The binder covered a largely helical surface of an HD-GYP domain-containing protein from Bacillota. Leucine, isoleucine, phenylalanine and methionine side chains formed the middle of this surface, with polar and charged residues around them and the target's C-terminal tail at one edge.

Target sequence: MEWAIKGQSELLHMNSSVVKHNFSLEIFVHSKNVGNIALRIGEKIKLEQIEKQKLYEAALLHDIGKSKIPQSILYKEGKLSSEEWEIMKKHAVYSEELFLSMVYKSKQNIEIGEIVRYHHENWDGSGYPENKAGEAIPLNSRIIRIADIFDAITRPRVYRPFKIKNTMKLMENMKGREIDPYIFDRSYNLLKDLLEDTYSKNTKSWRESKEIE

Starting sequence of the 92-residue minibinder: MLIELLNRFEKQVVDVLRRAGIKDPEKRVERLKNILQRNEDGKLSKKELRKELRKLYREIREEYEKSDSDDYDKAKSFGQFKEFLLFLQDLI

Computed backbone of the complex, before any changes:
Amino acid sequence: MEWAIKGQSELLHMNSSVVKHNFSLEIFVHSKNVGNIALRIGEKIKLEQIEKQKLYEAALLHDIGKSKIPQSILYKEGKLSSEEWEIMKKHAVYSEELFLSMVYKSKQNIEIGEIVRYHHENWDGSGYPENKAGEAIPLNSRIIRIADIFDAITRPRVYRPFKIKNTMKLMENMKGREIDPYIFDRSYNLLKDLLEDTYSKNTKSWRESKEIE
Amino acid sequence: MLIELLNRFEKQVVDVLRRAGIKDPEKRVERLKNILQRNEDGKLSKKELRKELRKLYREIREEYEKSDSDDYDKAKSFGQFKEFLLFLQDLI
């Protein structure tokens, strides 16, 4: 527990990166999960349909910039150095840049890019890339941050012995730091229900899963 | 955007298909590239694009299902490929 605030944020980020022993396309499994969780939160807080569309697209795309992180950093076992960590943090900006390079820069697409850019900002201003705090962080970035943390804690790991049953306590300890406390409180029962589904069905029951037909 | 995403992750898609036990994974990715390029060129409607993606997926799934699917890493890799196609489909 000595890493409850800072170490937990780094652990969650490293866990997303460490999944890279099977990396290949794991970021898309993660991003799809984050998108589905984020939409459920957006519904709970009654986002308009256009805002939910931007939220979902941003969630799907939020980690694509990891393709620009050197493999020696992305796949490194153990702790990143301070210099390596600064490089890893760039994936948020790289994700925005890569997205905007592939689309027409409409107002909506620029907003989606910004949501992606700020998805690692923390409520208390300790995040990146710009140390935005509170409501200076785009609403949809704050939603994705919660969904991203939830997925990182609850996703099964072959070599991770930590049980996921403490998820709600862990996230409650992040309120006011990484996590927007007002969105989390409104989403608490939703997240608890998703956790119970995941725990009883052993992984993927709460993910949206369309047959590719 | 879709062909550009595939090109950026091409090596990873090939690797995942190889780990899933799919024969000639480079050839499968070239077929996916051709589908997405035809879409970029305006030669496929959204409906036709979805149909082509489904056809490719079903062929790969059938091949996967003939193999020993008890291997955890193999099943995980096939699942990753499926999620990549769903990711592309969601961006259509």

All structures and effects on binding were computed, not measured.

In the starting design, binder M1, E4 and L5 gathered around target M102. Further along helix 1, F9 met target F28 and S67, while Q12, V13 and V16 lined target L25. Helix 4 placed F84 against target L25 and F28, and F87 and L91 against target L60 and L61, with polar contacts from binder Q80, E83 and D90. Helix 3 reached the target's tail. Each variant carried replacements in the binder and was compared with the incumbent, the best design up to that point.

F81W/F87L made predicted binding much weaker, and the variant could not be placed reliably on the target. In helix 4, F87 had covered target F28, L60 and L61, whereas F81 had only grazed target L25. Leucine may have fitted the hydrophobic patch poorly, or the bulky tryptophan may have disturbed the helix's seating; the two effects could not be separated.

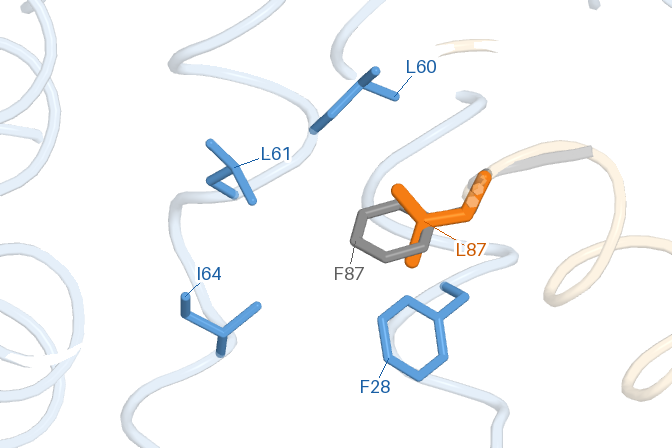
F87L laid onto the incumbent's pose near target F28, L60, L61 and I64, with the old side chain gray, the new one orange and target residues blue. Only one of the repeated predictions is pictured each time, with dashes for its possible hydrogen bonds; the text follows the consensus of the predictions, so the two can differ.

The E4D/F84I variant was predicted to bind far less strongly than the incumbent and had no dependable pose. E4 in helix 1 had rested on target M102, and F84 in helix 4 had spanned target L25 and F28. Aspartate has less reach, and β-branched isoleucine lacks a flat aromatic face, so either could have loosened the packing.

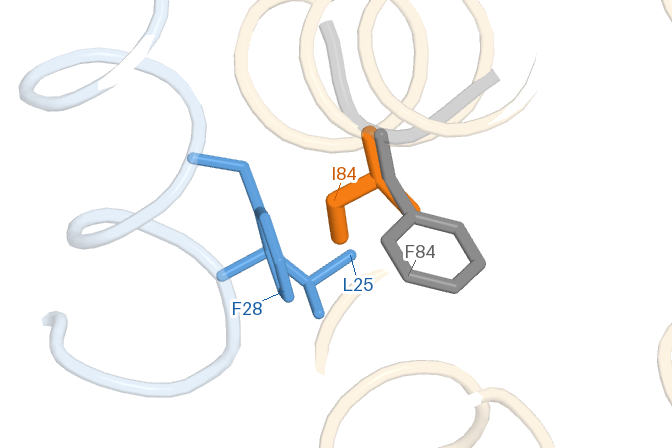
F84I laid onto the incumbent's pose, beside target L25 and F28.

Modelled binding after Q80R/E83Q deteriorated sharply, leaving the complex undefined. In helix 4, Q80 had hydrogen-bonded to target E26 and the backbone of target N22, while E83 had formed a salt bridge with target R207. Arginine may have been too long for the site the amide occupied, despite the nearby acid, and glutamine removed the charge needed for the salt bridge.

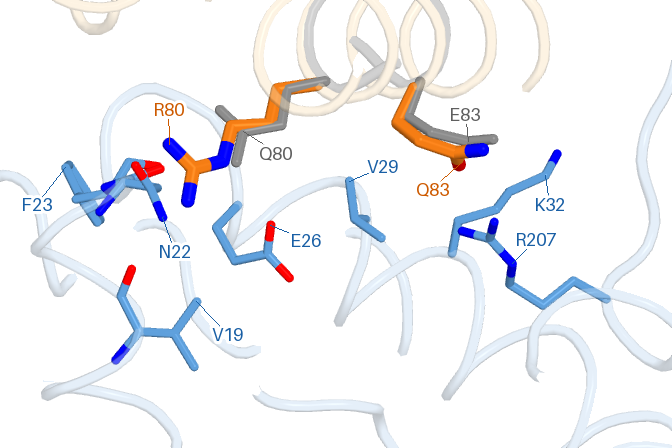
Q80R/E83Q laid onto the incumbent's pose, with target N22, E26, V29 and R207.

Q12N/R19G made predicted binding stronger, and this variant became the incumbent. Both positions lay in helix 1. The shorter N12 kept the contacts with target S24 and L25 but gave up target F23. R19 had only brushed target N22, and glycine made no lasting contact. The contacts did not explain the gain, and neither replacement could be credited alone.

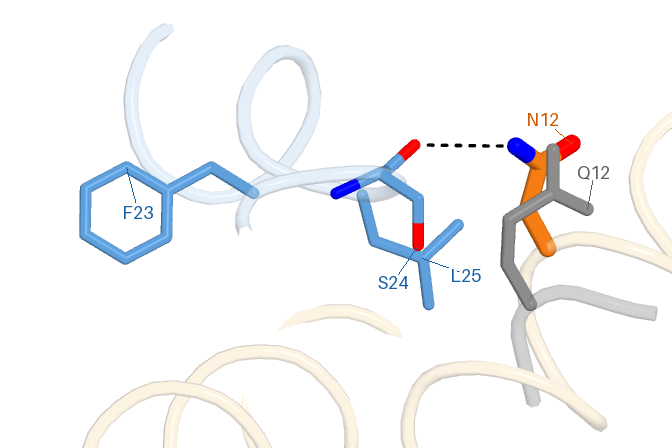
Q12N beside target F23, S24 and L25.

In the model, the F9Y/K76Y variant bound less strongly than the incumbent. F9 in helix 1 had touched target I27, F28, I64 and S67, of which tyrosine retained F28 and S67. In helix 4, Y76 gained a hydrogen bond to target E26, where lysine had scarcely reached target F23. Binder R8 and F87 lost packing against target S67 and L61, respectively. The new polar contact apparently did not offset the thinner packing in this background.

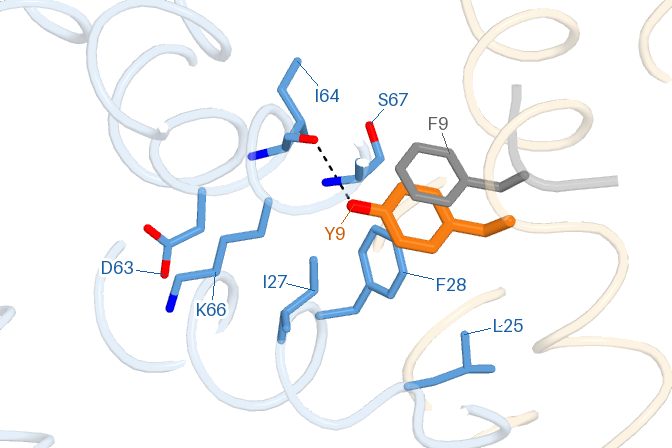
F9Y among target I27, F28, I64 and S67.

Computed binding after N12E/R58Y/L91P deteriorated greatly. E12 kept the contacts with target S24 and L25, and position 58 in helix 3 had no steady partner before or after. The clearest change was at the end of helix 4, where L91 had lain against target E57, L60 and L61 and proline engaged none of them. Losing this hydrophobic cover, perhaps along with the last helical turn, was the likeliest cause.

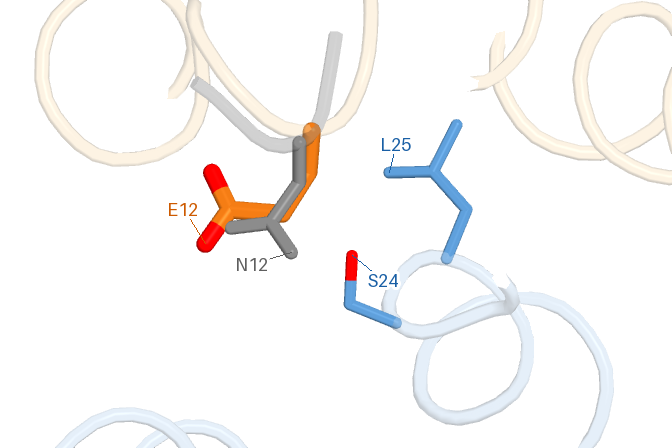
N12E beside target S24 and L25.

V13A/F84V made predicted binding much weaker, with no trustworthy placement of the binder. V13 in helix 1 and F84 in helix 4 had converged on target L25, with F84 also meeting target F28. Shrinking both probably left a gap at the hydrophobic centre. As with F84I, the result suggested a need for the ring, although position 84 was not changed alone.

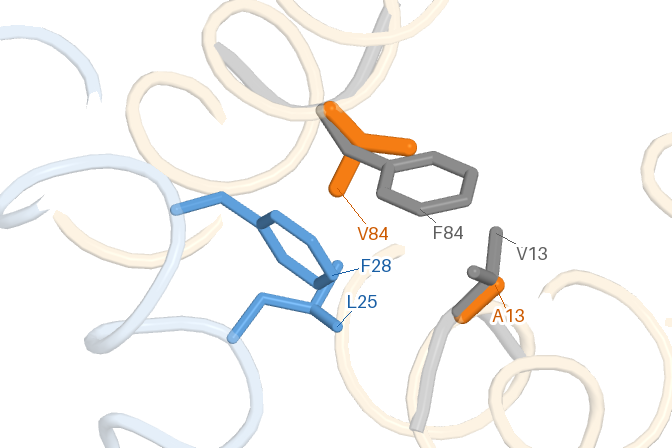
V13A/F84V laid onto the incumbent's pose, with target L25 and F28.

The Y72E/F87Y variant was predicted to bind more strongly than the incumbent and took its place. Y87 stayed against target F28 and L60, exchanged target L61 for K32, and hydrogen-bonded to the backbone of target L60. Tyrosine plausibly suited this border between nonpolar and polar surface. Position 72, also in helix 4, had no persistent target contact in either form, but an indirect contribution remained possible.

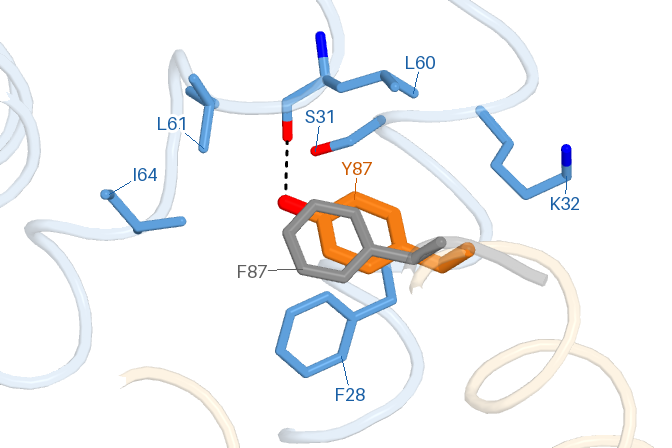
F87Y among target F28, K32, L60 and L61.

Modelled binding after F9Y/E83A/L86E remained comparable, and the incumbent was kept. Y9 added target L25 and I27 to its contacts with target F28 and S67. In helix 4, A83 still met target V29 but lost a hydrogen bond to target S209. L86 had lain against target K32, S209 and I212, whereas glutamate only skimmed K32. Gains at the centre may have balanced losses near the tail, or those outer contacts may have mattered little.

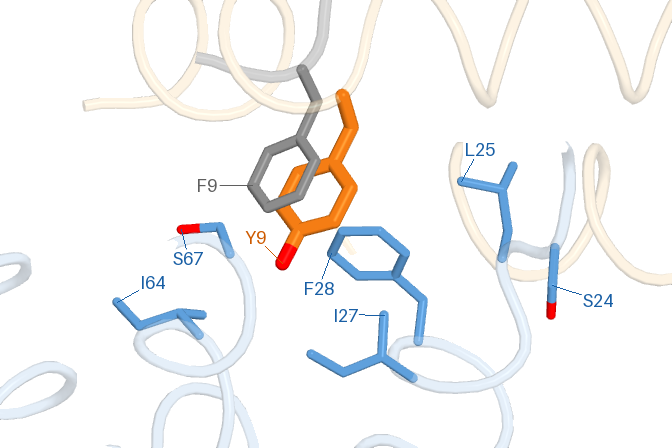
F9Y with target L25, I27, F28 and S67.

M1A/V16E made predicted binding much weaker. At the binder's N terminus, alanine kept target M102 but no longer reached target F99, and binder L5 also lost target M102. In helix 1, E16 stayed on target L25 and added a hydrogen bond to target S24. That bond probably could not repay the reduced N-terminal packing, the cost of a charge beside a leucine, or both.

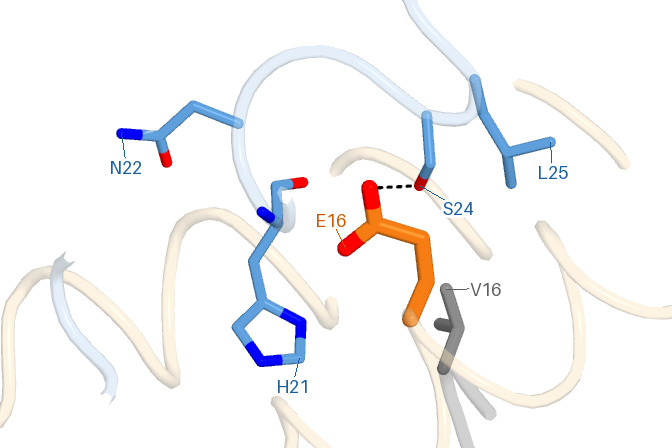
V16E near target H21, N22, S24 and L25.

The E4G/F9Y/E83A variant was expected to bind far less strongly than the incumbent, and no reliable complex emerged. F9Y and E83A had been tolerated together alongside L86E, which pointed to E4G without isolating it. Glycine removed the side chain that had rested on target M102 and, being a poor helix former, may have frayed the start of helix 1.

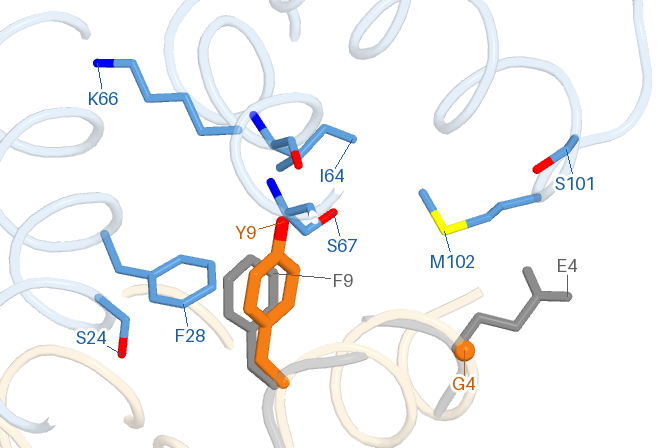
E4G and F9Y laid onto the incumbent's pose, with target F28, S67, S101 and M102.

Computed binding after E4R/Y87V/Q89M improved, and all three replacements were carried forward. R4 preserved the packing against target M102 and added a hydrogen bond to its backbone, a role suited to a long hydrogen-bond donor. V87 lost the bond to the backbone of target L60 but still touched target F28, K32 and L60, while binder F9 gained target L25 and I64. In helix 4, M89 lost the marginal contact glutamine had made with target I212. A ring at position 87 was therefore dispensable here, making F81W the more plausible cause of the F81W/F87L result.

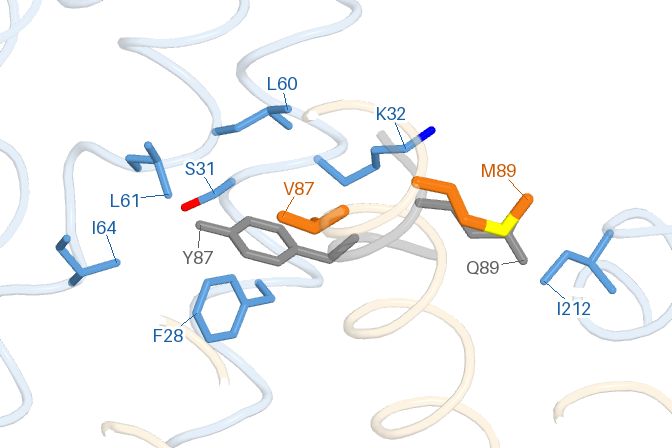
Y87V and Q89M with target F28, K32, L60 and I212.

F9Y/D73E made no appreciable difference to predicted binding and was not adopted. Y9 kept target L25, I27, F28 and S67, but traded packing against target I64 for a hydrogen bond to its backbone, apparently an even exchange. Position 73 in helix 4 had no stable target contact either way. New bonds from binder Y57 and R61 to target E211 brought no net benefit.

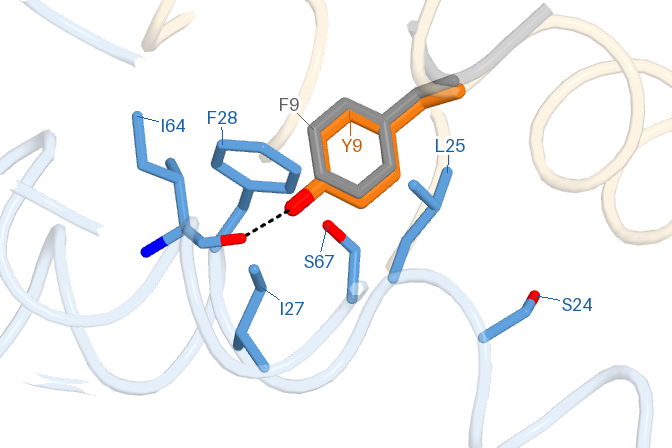
F9Y among target L25, I27, F28, I64 and S67.

In the model, the M1F/N12E variant bound about as strongly as the incumbent, which was retained. F1 preserved methionine's contacts with target F99, M102 and V103 and added target L61, consistent with a site that accepted large hydrophobic groups. E12 lost a hydrogen bond to target S24 but kept target L25 and gained target F23. Its tolerance here also argued against N12E as the main fault in N12E/R58Y/L91P.

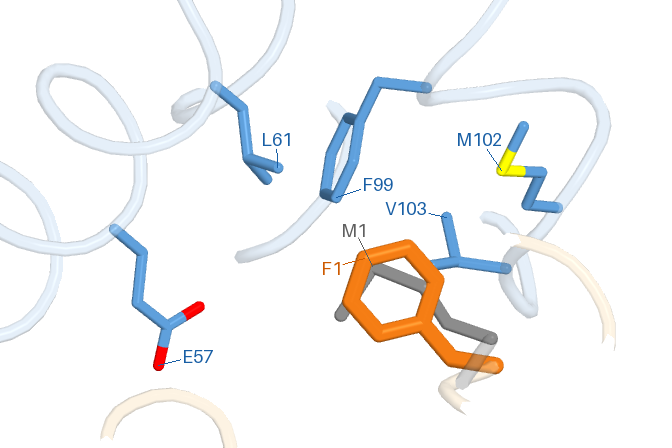
M1F beside target L61, F99, M102 and V103.

Modelled binding after V16L/K82H deteriorated severely, and the binder's position became uncertain. V16 had touched target L25, and K82 in helix 4 had touched target S209. Leucine, like glutamate before it, may have been too long for position 16, or histidine may have substituted poorly for the flexible lysine. The modest original contacts did not account for so large a loss.

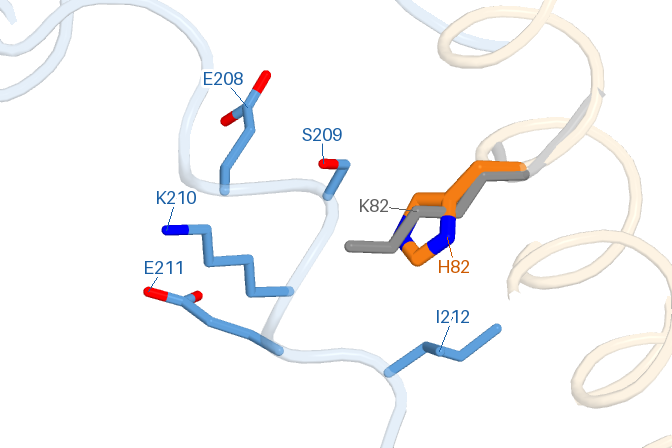
K82H laid onto the incumbent's pose, near target E208 to I212.

F9Y/K76Y/Q80L left predicted binding essentially unchanged, so the incumbent stood. Y9 again bonded to the backbone of target I64 but lost target S67. L80 remained against target N22, L25 and E26 without glutamine's hydrogen bonds. Y76, replacing a lysine that hardly reached target E26, bonded to that residue and touched target V18, possibly compensating. F9Y/K76Y had been unfavourable earlier, so its effect seemed to depend on Q80L or on the intervening replacements.

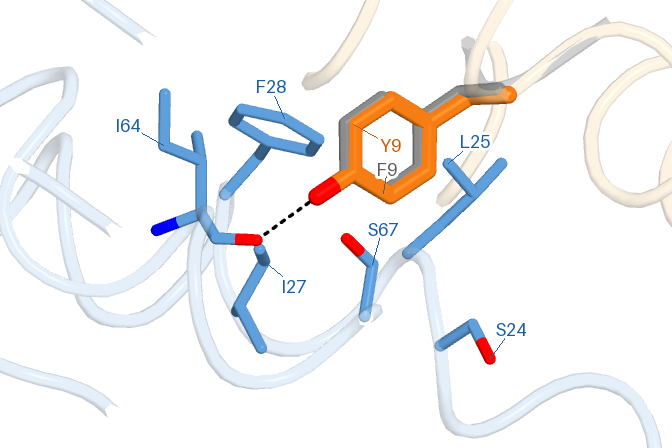
F9Y near target L25, I27, F28 and I64.

The best design overall carried E4R/Q12N/R19G/Y72E/F87V/Q89M relative to the start. It was predicted to bind far more strongly than the starting design, with a confidently modelled interface.

Final sequence: MLIRLLNRFEKNVVDVLRGAGIKDPEKRVERLKNILQRNEDGKLSKKELRKELRKLYREIREEYEKSDSDDEDKAKSFGQFKEFLLVLMDLI

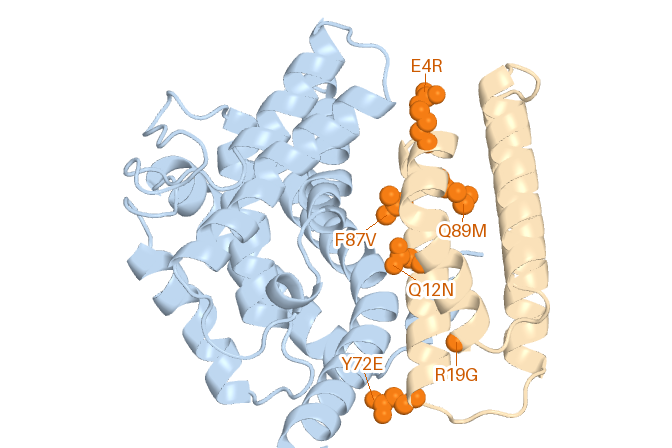
The whole final complex, with the target pale blue, the binder pale orange and side chains that differ from the start shown as orange spheres.

Because replacements always came in groups, the preferences of single positions remained inferences. The predictions favoured continuous hydrophobic cover from binder helices 1 and 4: aromatic residues at 9 and 84 over target L25 and F28, compact valines at 13 and 16 beside target L25, and leucine at 91 over target L60 and L61. Binder position 87 accepted phenylalanine, tyrosine or valine. Around target M102, they favoured a large hydrophobic residue at binder position 1 and a long, helix-compatible side chain such as arginine at 4. At the polar rim, the best design paired binder N12 with target S24 and binder Q80 with target N22 and E26, though both positions tolerated an alternative; the bonds from binder D90 to target K32 and Y56 went untested. Extra hydrogen bonds at the rim or tail were not reliably rewarded. The predictions disfavoured designs that shrank binder positions 1, 4, 13 or 84, enlarged 16 or 81, or put arginine at 80 or proline at 91.